# Side-chain replacements in a nanobody designed against UPF0235 protein ENI68_04025

The target was UPF0235 protein ENI68_04025, from Gammaproteobacteria.

Target sequence: MTGATFYYWQGKTLVLRLHVQPRASRDEFCGLYGDSLKVRITAPPADGKANRHLRKYLATVFQVPTSRVNLLRGASSRSKQFTIENPRQLPGAIQPPNLKPRA

Starting nanobody, numbered sequentially along the chain: QVQLVESGGGMVQPGGSLRLSCAASGFTFSKYYMSWVRRAPGKGPEWVSTIEYDGGEKNYADSVKGRFTISRDNAKNTLYLQMNSLKPEDTALYYCAALIGAKIRFHWGQGTQVTVSS

Predicted starting complex, target first:
């Protein structure tokens, strides 16, 4: 429904805007948070640990190797952007890239 | 099967109030964040509010802060939006929504119409 606000495509690369809550009891996507998707992760808030944990979690969700999941912005911020190259599985909230914007 | 059914919309004068409800079924309601999203005529979807599992954390769009209150009753599997001091710009189709599971799958209902006009 609000998918255009928390993600966009650059070719076959998905750019995902996240609001990250560390030190959670489990990893999970929570809900909408402005133009971002709120995600809780178990990792501590030290950005190196949180960022590595989040890469692995996203790789699992989008069914790609972790090398295809990269932090684009927000290394030391709760507001982060990640890129996912050529994801092999898309969550239902995310539409595939459309190279023909009109039929 | 997940179902979300919004109700409580209607026509109201500026400054008035409405309370929206969302009946949820087909999943363990108390394990998920819930959100309200609205779509005004000719506009795209706009996030309104999100509430944590037990109602502890609540977040609002700047345009509704201080006027709208999100709440939930986990015993009744129901999400609420209390809308006070309504303005014409609040006119929209209001949906409740949830992201269920690790797969980031949105579920949302048919919406309930709110119309604020003199």
């Amino acid at each position: 429904m609000t998918g255009a606000t928390f993600y966009y495509w650059q070719g076959k690369t998905l750019v995902l805007r996240l609001h990250v809550q560390p030190r959670a009891s489990r990893d999970e996507f929570c809900g909408l948070y402005g133009d971002s998707l709120k995600v809780r992760i178990t990792a501590p808030p030290a950005d190196g640990k949180a960022n590595r944990h989040l890469r692995k979690y996203l790789a699992t969700v989008f069914q790609v190797p972790t090398s295809r999941v990269n932090l684009l912005r927000g290394a030391s911020s709760r507001s982060k952007q990640f890129t996912i190259e050529n994801p092999r599985q898309l969550p239902g909230a995310i539409q595939p890239p459309n190279l023909k914007p009109r039929a | 099967q997940v179902q979300l059914v919004e109700s409580g919309g209607g026509m109201v004068q500026p400054g008035g109030s409405l309370r929206l409800s969302c009946a949820a079924s087909g999943f363990t309601f108390s394990k998920y964040y819930m959100s309200w999203v609205r779509r005004a005529p000719g506009k795209g979807p706009e996030w309104v509010s999100t509430i944590e599992y037990d109602g502890g954390e609540k977040n609002y769009a700047d345009s509704v802060k201080g006027r709208f209150t999100i709440s939930r009753d986990n015993a009744k599997n129901t999400l609420y939006l209390q809308m006070n001091s309504l303005k014409p710009e609040d006119t929209a189709l209001y949906y409740c929504a949830a992201l269920i599971g690790a797969k980031i799958r949105f579920h949302w209902g048919q919406g309930t119409q709110v119309t604020v006009s003199s």

All structures and effects were computed rather than measured, each effect coming from a comparison of predicted interfaces.

## 1. L99->P

The replacement L99->P, in the binder's CDR3, was predicted to be strongly deleterious. Leucine had rested against target G31 and L37, whereas the proline variant could not be placed reliably. Proline has less reach and restricts the backbone, either of which may have disturbed the loop. The starting design remained the running best.

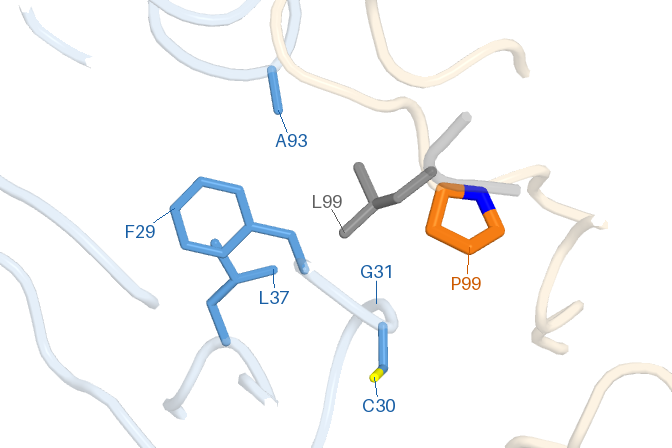
L99->P near target G31 and L37, with the old side chain in gray, the new one in orange and target residues in blue. In every panel, a dashed line is a polar contact in that particular model; the text follows the consensus of the predictions, so the two can differ.

## 2. Y53->N, L99->Y and I104->Y

Combining Y53->N in CDR2 with L99->Y and I104->Y in CDR3 made the modelled interaction much weaker. Binder Y53 had hydrogen-bonded to target E28, L99 had touched target G31 and L37, and I104 had lain against target F29 and P91. No dependable arrangement emerged for the variant, and the loss could not be assigned to any one replacement.

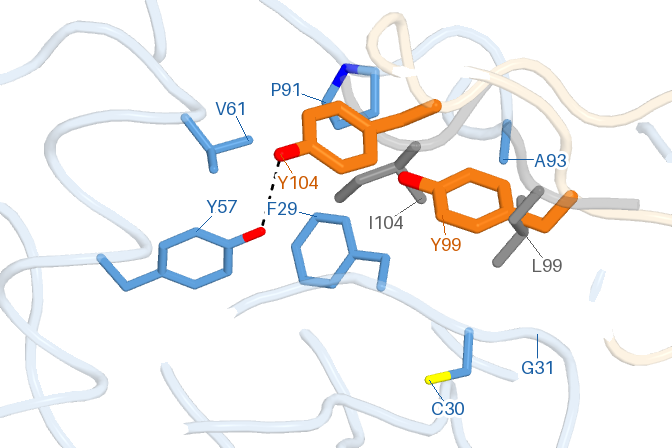
I104->Y and L99->Y near target F29, G31 and P91.

## 3. I104->M

With I104->M in CDR3, the nanobody was expected to be a stronger binder. Like isoleucine, methionine contacted target F29 and P91 while its backbone hydrogen-bonded to that of target G92 and A93. Binder L99 lost its contact with target G31. These contacts did not explain the gain, although a flexible, unbranched chain may have fitted the nonpolar surface more easily. This variant became the running best.

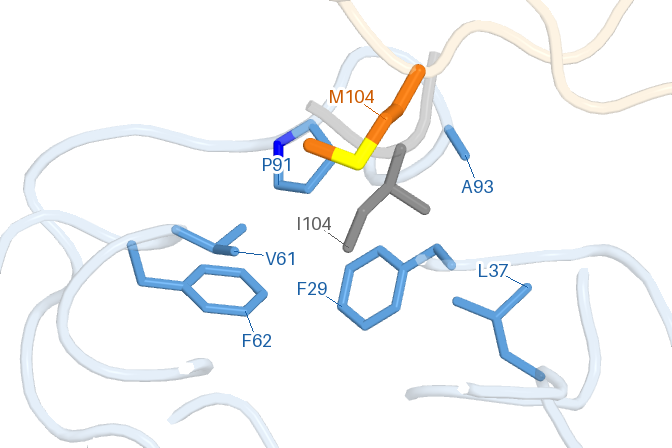
I104->M among target F29, V61 and P91.

## 4. L99->V

The modelled interaction became much weaker after L99->V in CDR3. In the running best, leucine lay against target F29 and C30, but with valine the position of the binder was uncertain. Since valine is also nonpolar, the site probably depended on leucine's length or shape.

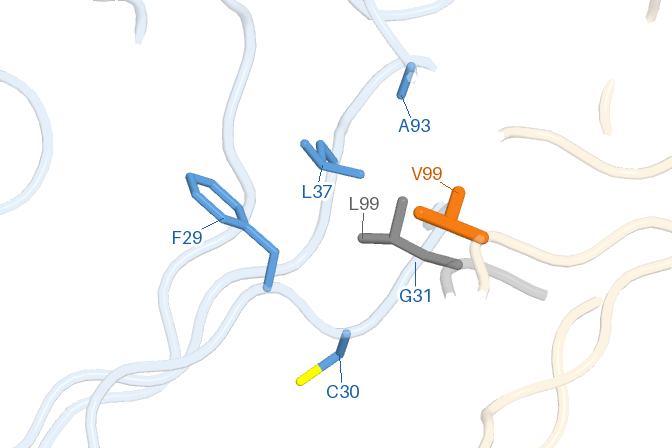
L99->V beside target F29, C30 and G31.

## 5. E57->R

The charge reversal E57->R in CDR2 was predicted to be highly deleterious. Glutamate had formed a salt bridge with target K38, while arginine sat near the similarly charged target R78. Binder M104 also lost its backbone hydrogen bond to target G92. Exchanging attraction for repulsion at a basic surface was the likely cause.

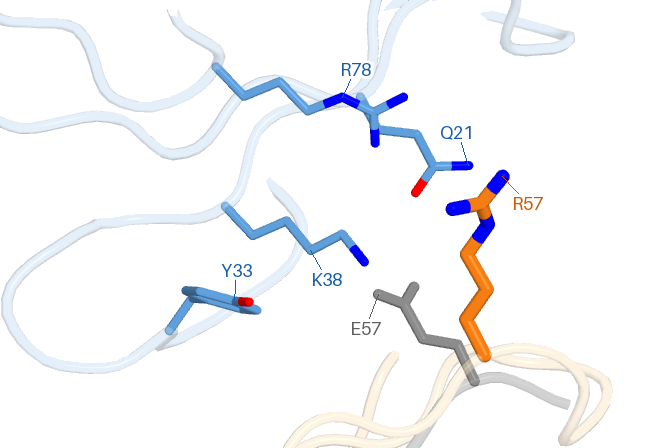
E57->R near target K38 and R78.

## 6. R105->Y

R105->Y, in CDR3, was predicted to be neutral. Both residues leaned on target G92, suggesting that this contact did not require a particular side chain. Binder Y33 stopped packing against target R40 at no evident cost. The replacement was not carried forward.

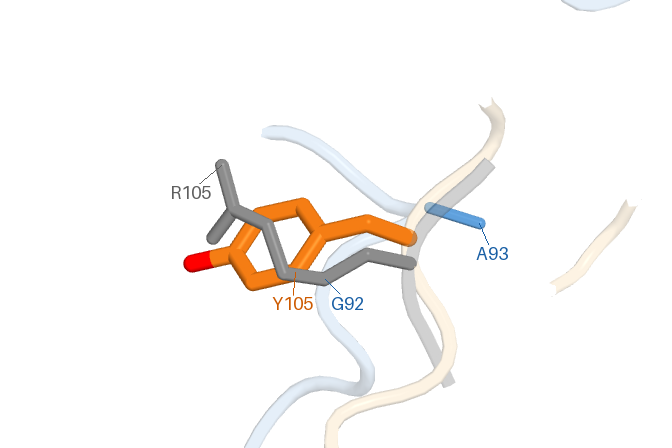
R105->Y beside target G92 and A93.

## 7. F106->L

The CDR3 replacement F106->L left the modelled interaction about as strong as before. Phenylalanine had contacted target F6, L32 and A93, and leucine retained L32 and A93. An aromatic ring therefore appeared dispensable if enough nonpolar bulk remained. The running best kept F106.

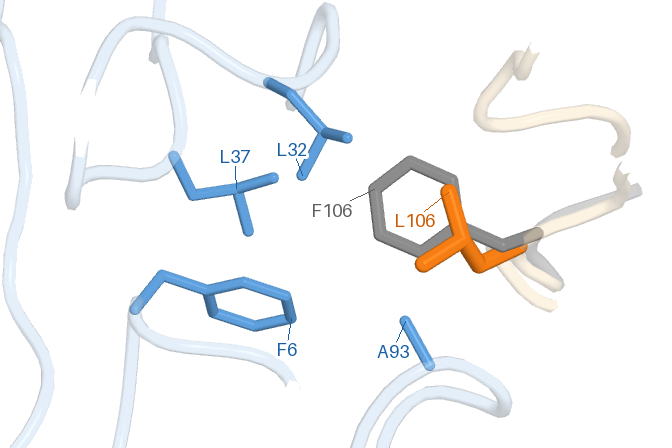
F106->L among target F6, L32 and A93.

## 8. F106->V

The variant with F106->V at the same position was expected to be a much weaker binder. Valine reached only target A93, losing F6 and L32. Binder L99 also moved from target F29 and C30 to G31, and binder Y33 no longer packed against target R40. Given the tolerance of leucine, valine was probably too short to cover L32 and support the neighbouring contacts.

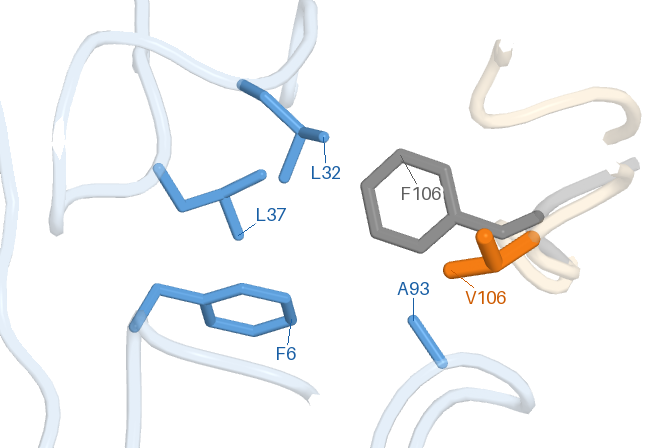
F106->V with target F6, L32 and A93.

## 9. Y53->R

Introducing Y53->R in CDR2 had essentially no effect on the modelled interaction. The hydrogen bond to target E28 became a salt bridge, but the new positive charge lay close to target R26 and R40, so attraction and repulsion may have cancelled. Binder Y33, P45 and L99 also lost some packing. The variant was not retained.

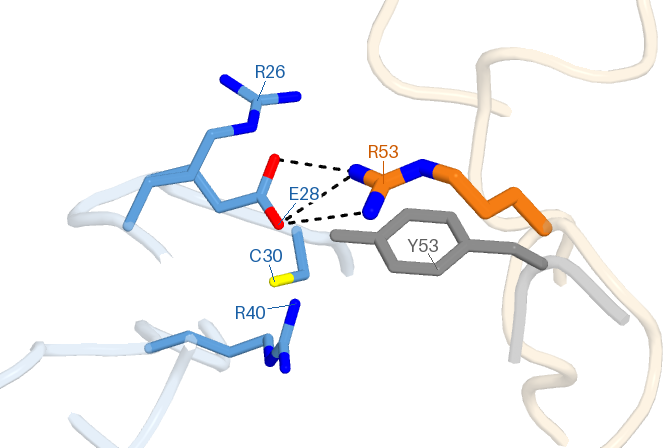
Y53->R near target R26, E28 and R40.

## 10. Y33->A, E57->W and F106->Y

Together, the binder replacements Y33->A in CDR1, E57->W in CDR2 and F106->Y in CDR3 were predicted to be strongly deleterious. Alanine gave up tyrosine's contacts with target C30, K38 and R40 and only grazed target L32. Tryptophan met target Y33 in place of the salt bridge to K38, and binder Y106 touched target L32 and A93 but not F6.

The nanobody shifted, with its framework W47 moving towards target G34 and D35 and its T50 losing a hydrogen bond to the backbone of target L32. The individual contributions could not be separated.

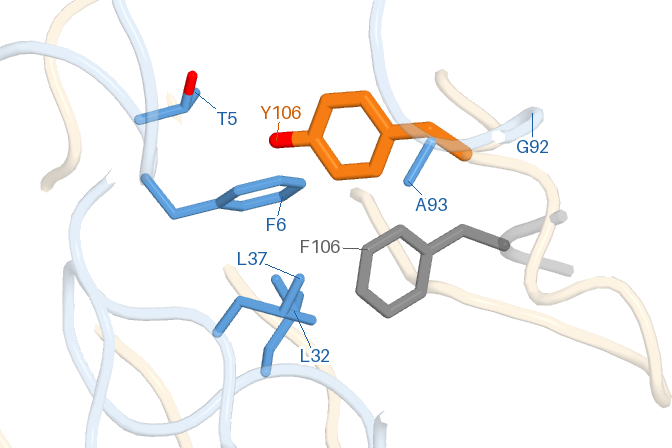
F106->Y near target F6, L32 and A93.

## 11. Y33->N, L99->F and R105->P

A much weaker binder was expected from Y33->N in CDR1 combined with L99->F and R105->P in CDR3. The original residues had contacted the target at C30, K38 and R40, at F29 and C30, and at G92, respectively. The variant yielded no trustworthy complex, so crowding by phenylalanine or loop distortion by proline remained only possibilities.

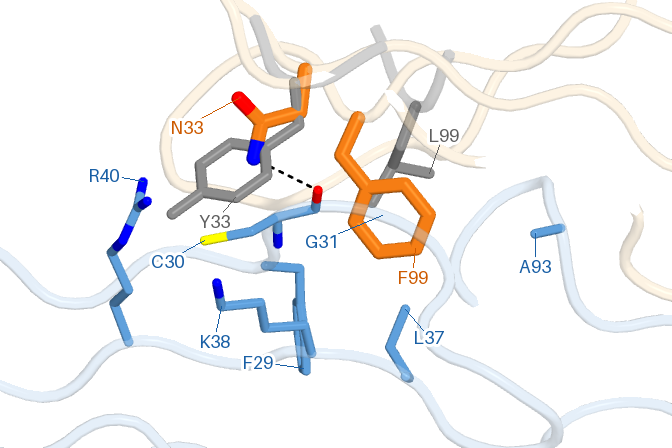
Binder L99->F and Y33->N near target F29, C30, K38 and R40.

## 12. F106->H

F106->H in CDR3 greatly weakened the modelled interaction. Phenylalanine had covered target F6, L32 and A93, whereas the histidine variant had no well-defined placement. Its smaller, polar ring was presumably a poor match for this hydrophobic patch.

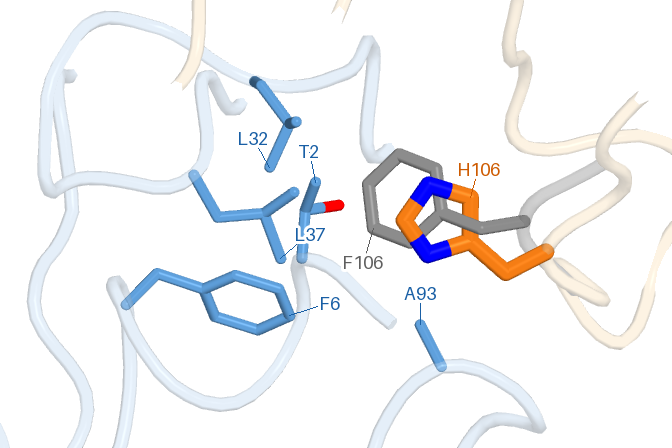
F106->H beside target F6, L32 and A93.

## 13. Y53->L

The CDR2 replacement Y53->L was predicted to be deleterious. Tyrosine's hydrogen bond to target E28 disappeared, and leucine made no persistent contact. Because arginine had been tolerated, this position seemed to suit a long side chain with a polar tip.

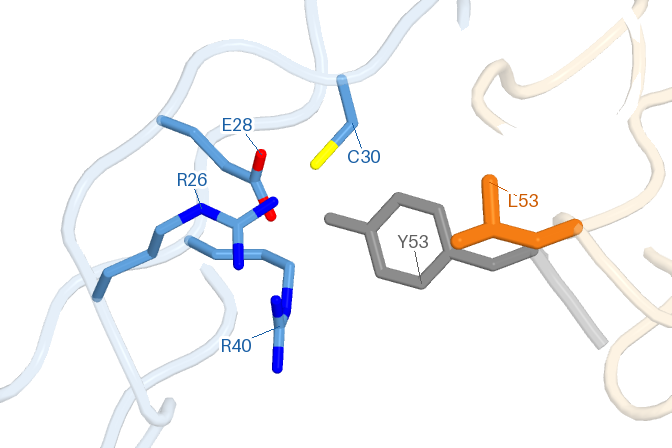
Y53->L near target E28 and R40.

## 14. M104->V

With M104->V in CDR3, the modelled interaction got weaker. Valine preserved the contacts with target F29 and P91 and the backbone hydrogen bonds to G92 and A93, and the packing changes elsewhere offered no clear explanation. Valine and isoleucine both fared worse than methionine, suggesting that branching next to the backbone was unfavorable here.

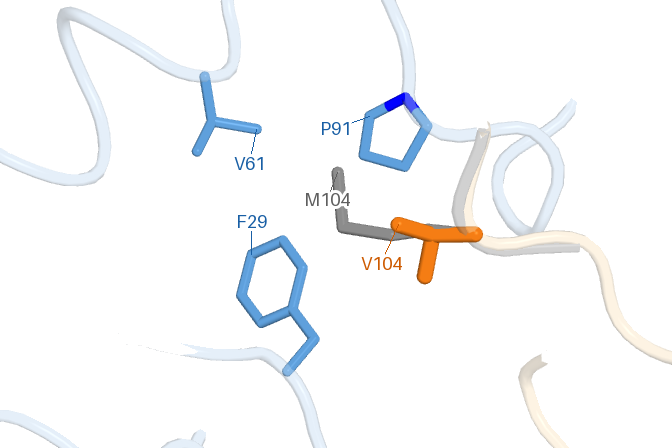
M104->V among target F29, V61 and P91.

## 15. Y53->K

Y53->K in CDR2 was predicted to be neutral. Like arginine, lysine exchanged the hydrogen bond to target E28 for a salt bridge while approaching target R26 and R40, and the mixed charges again appeared to offset each other. Binder Y33 and L99 lost packing against target R40 and C30, respectively. The running best still carried only I104->M.

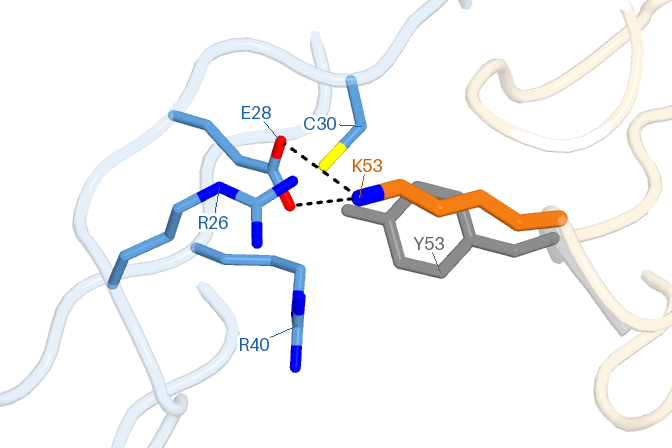
Y53->K beside target R26, E28 and R40.

## 16. Y33->D, E52->D and R105->E

The variant combining Y33->D in CDR1, E52->D in CDR2 and R105->E in CDR3 was expected to be a much stronger binder. Binder D33 stayed against target C30 and formed a salt bridge with R40, where tyrosine had made a hydrogen bond. Binder E52 had paired only with target R40, but the shorter D52 bridged both K38 and R40. Binder E105 kept the contact with target G92.

Elsewhere, binder L99 and F106 gained contact with target G31, and binder Y53 traded its hydrogen bond to target E28 for packing against R40. Better charge complementarity around K38 and R40 was a plausible explanation, although no replacement was tested alone. All three were carried into the new running best.

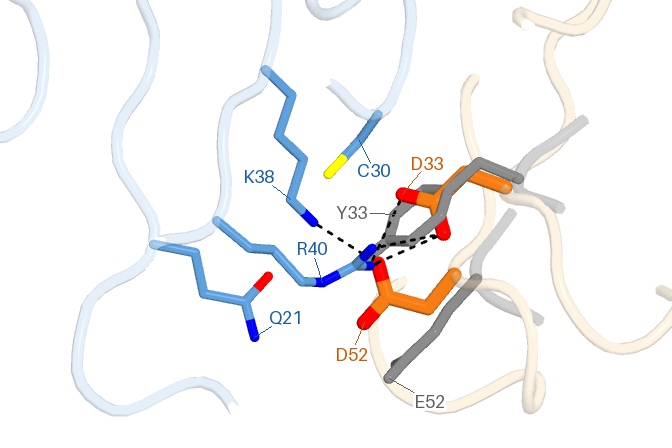
Binder Y33->D and E52->D near target C30, K38 and R40.

## 17. M104->Y

The modelled interaction was about equally strong after M104->Y in CDR3. Tyrosine kept the backbone pairing and the contacts with target F29 and P91, touched E28 instead of V61, and hydrogen-bonded to target Y57 and the F29 backbone. Binder E105 lost contact with target G92. The new bonds may only have repaid the cost of removing water from the hydroxyl group. M104 was retained.

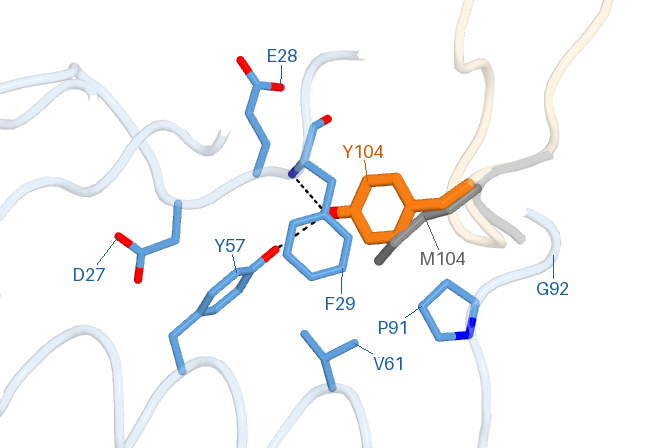
M104->Y among target F29, Y57, V61 and P91.

## 18. D33->E, T50->W and Y53->M

D33->E in CDR1, together with T50->W and Y53->M in CDR2, was predicted to be highly deleterious. Binder E33 formed salt bridges with target K38 as well as R40, but binder D52 and E57 lost theirs. Tryptophan lay against target Y33 and K38 and lacked threonine's hydrogen bond to the target L32 backbone, which binder S35 now supplied. Methionine only brushed target R40, where tyrosine had packed.

Disruption of the salt-bridge network probably outweighed the new contacts, though no single replacement could be blamed.

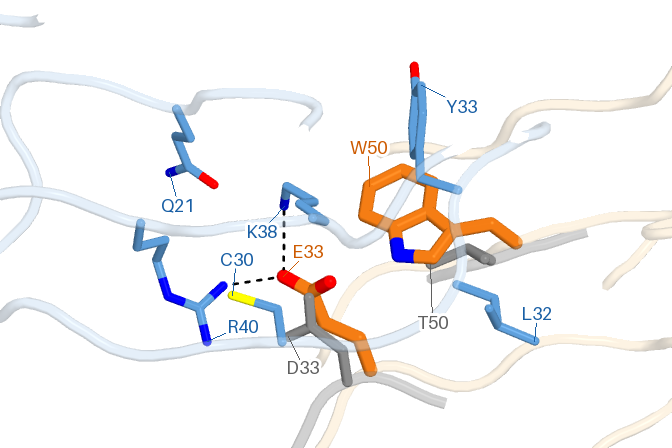
D33->E and T50->W near target L32, Y33, K38 and R40.

## 19. K103->Q

The CDR3 replacement K103->Q was predicted to be neutral. Both residues hydrogen-bonded to target G92 from backbone to backbone, which probably made the side chain unimportant. The running best was unchanged.

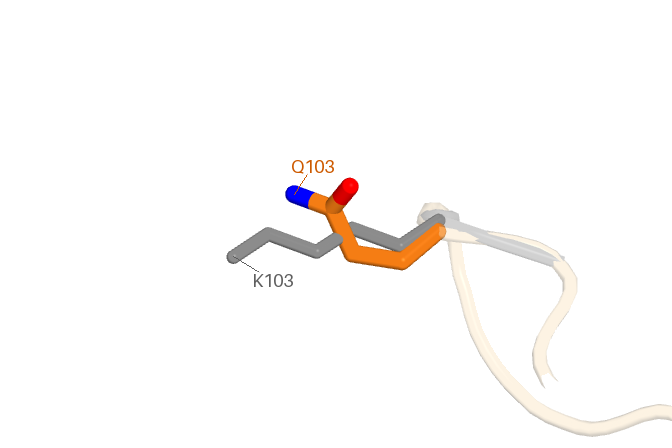
K103->Q, with no target residue close enough to be drawn.

## The resulting design and the preferences of the target

The best design overall was variant 16, which carried Y33->D, E52->D, I104->M and R105->E. It had a confidently predicted interface and was expected to be a much stronger binder than the starting nanobody.

Final sequence: QVQLVESGGGMVQPGGSLRLSCAASGFTFSKYDMSWVRRAPGKGPEWVSTIDYDGGEKNYADSVKGRFTISRDNAKNTLYLQMNSLKPEDTALYYCAALIGAKMEFHWGQGTQVTVSS

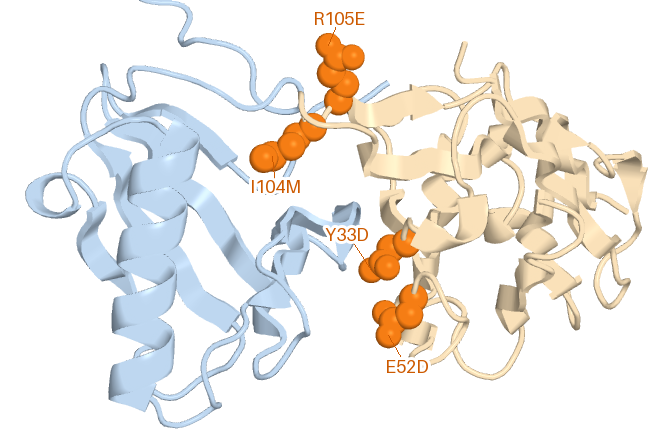
The final complex, with the target in pale blue, the binder in pale orange and the side chains that differ from the start as orange spheres.

The predictions favored acidic side chains facing target K38 and R40, supplied by binder D33, D52 and E57. A positive charge at position 57 was strongly disfavored, as were combinations that broke these salt bridges. Nearby, the best design kept the small T50 bonded to the target L32 backbone and W47 against target L32, Y33 and G34. Binder position 53 did better with tyrosine, arginine or lysine than with leucine.

In CDR3, the predictions favored nonpolar side chains with sufficient reach. Leucine suited position 99, over target F29, C30 and G31, and every variant that replaced it fared much worse. Position 104 preferred methionine or tyrosine against target F29 and P91, with its backbone paired to G92 and A93. Position 106 preferred phenylalanine or leucine against target L32 and A93, while positions 103 and 105 appeared more tolerant. The choices to avoid in this loop were proline at 99, isoleucine at 104, histidine at 106 and valine at any of the three.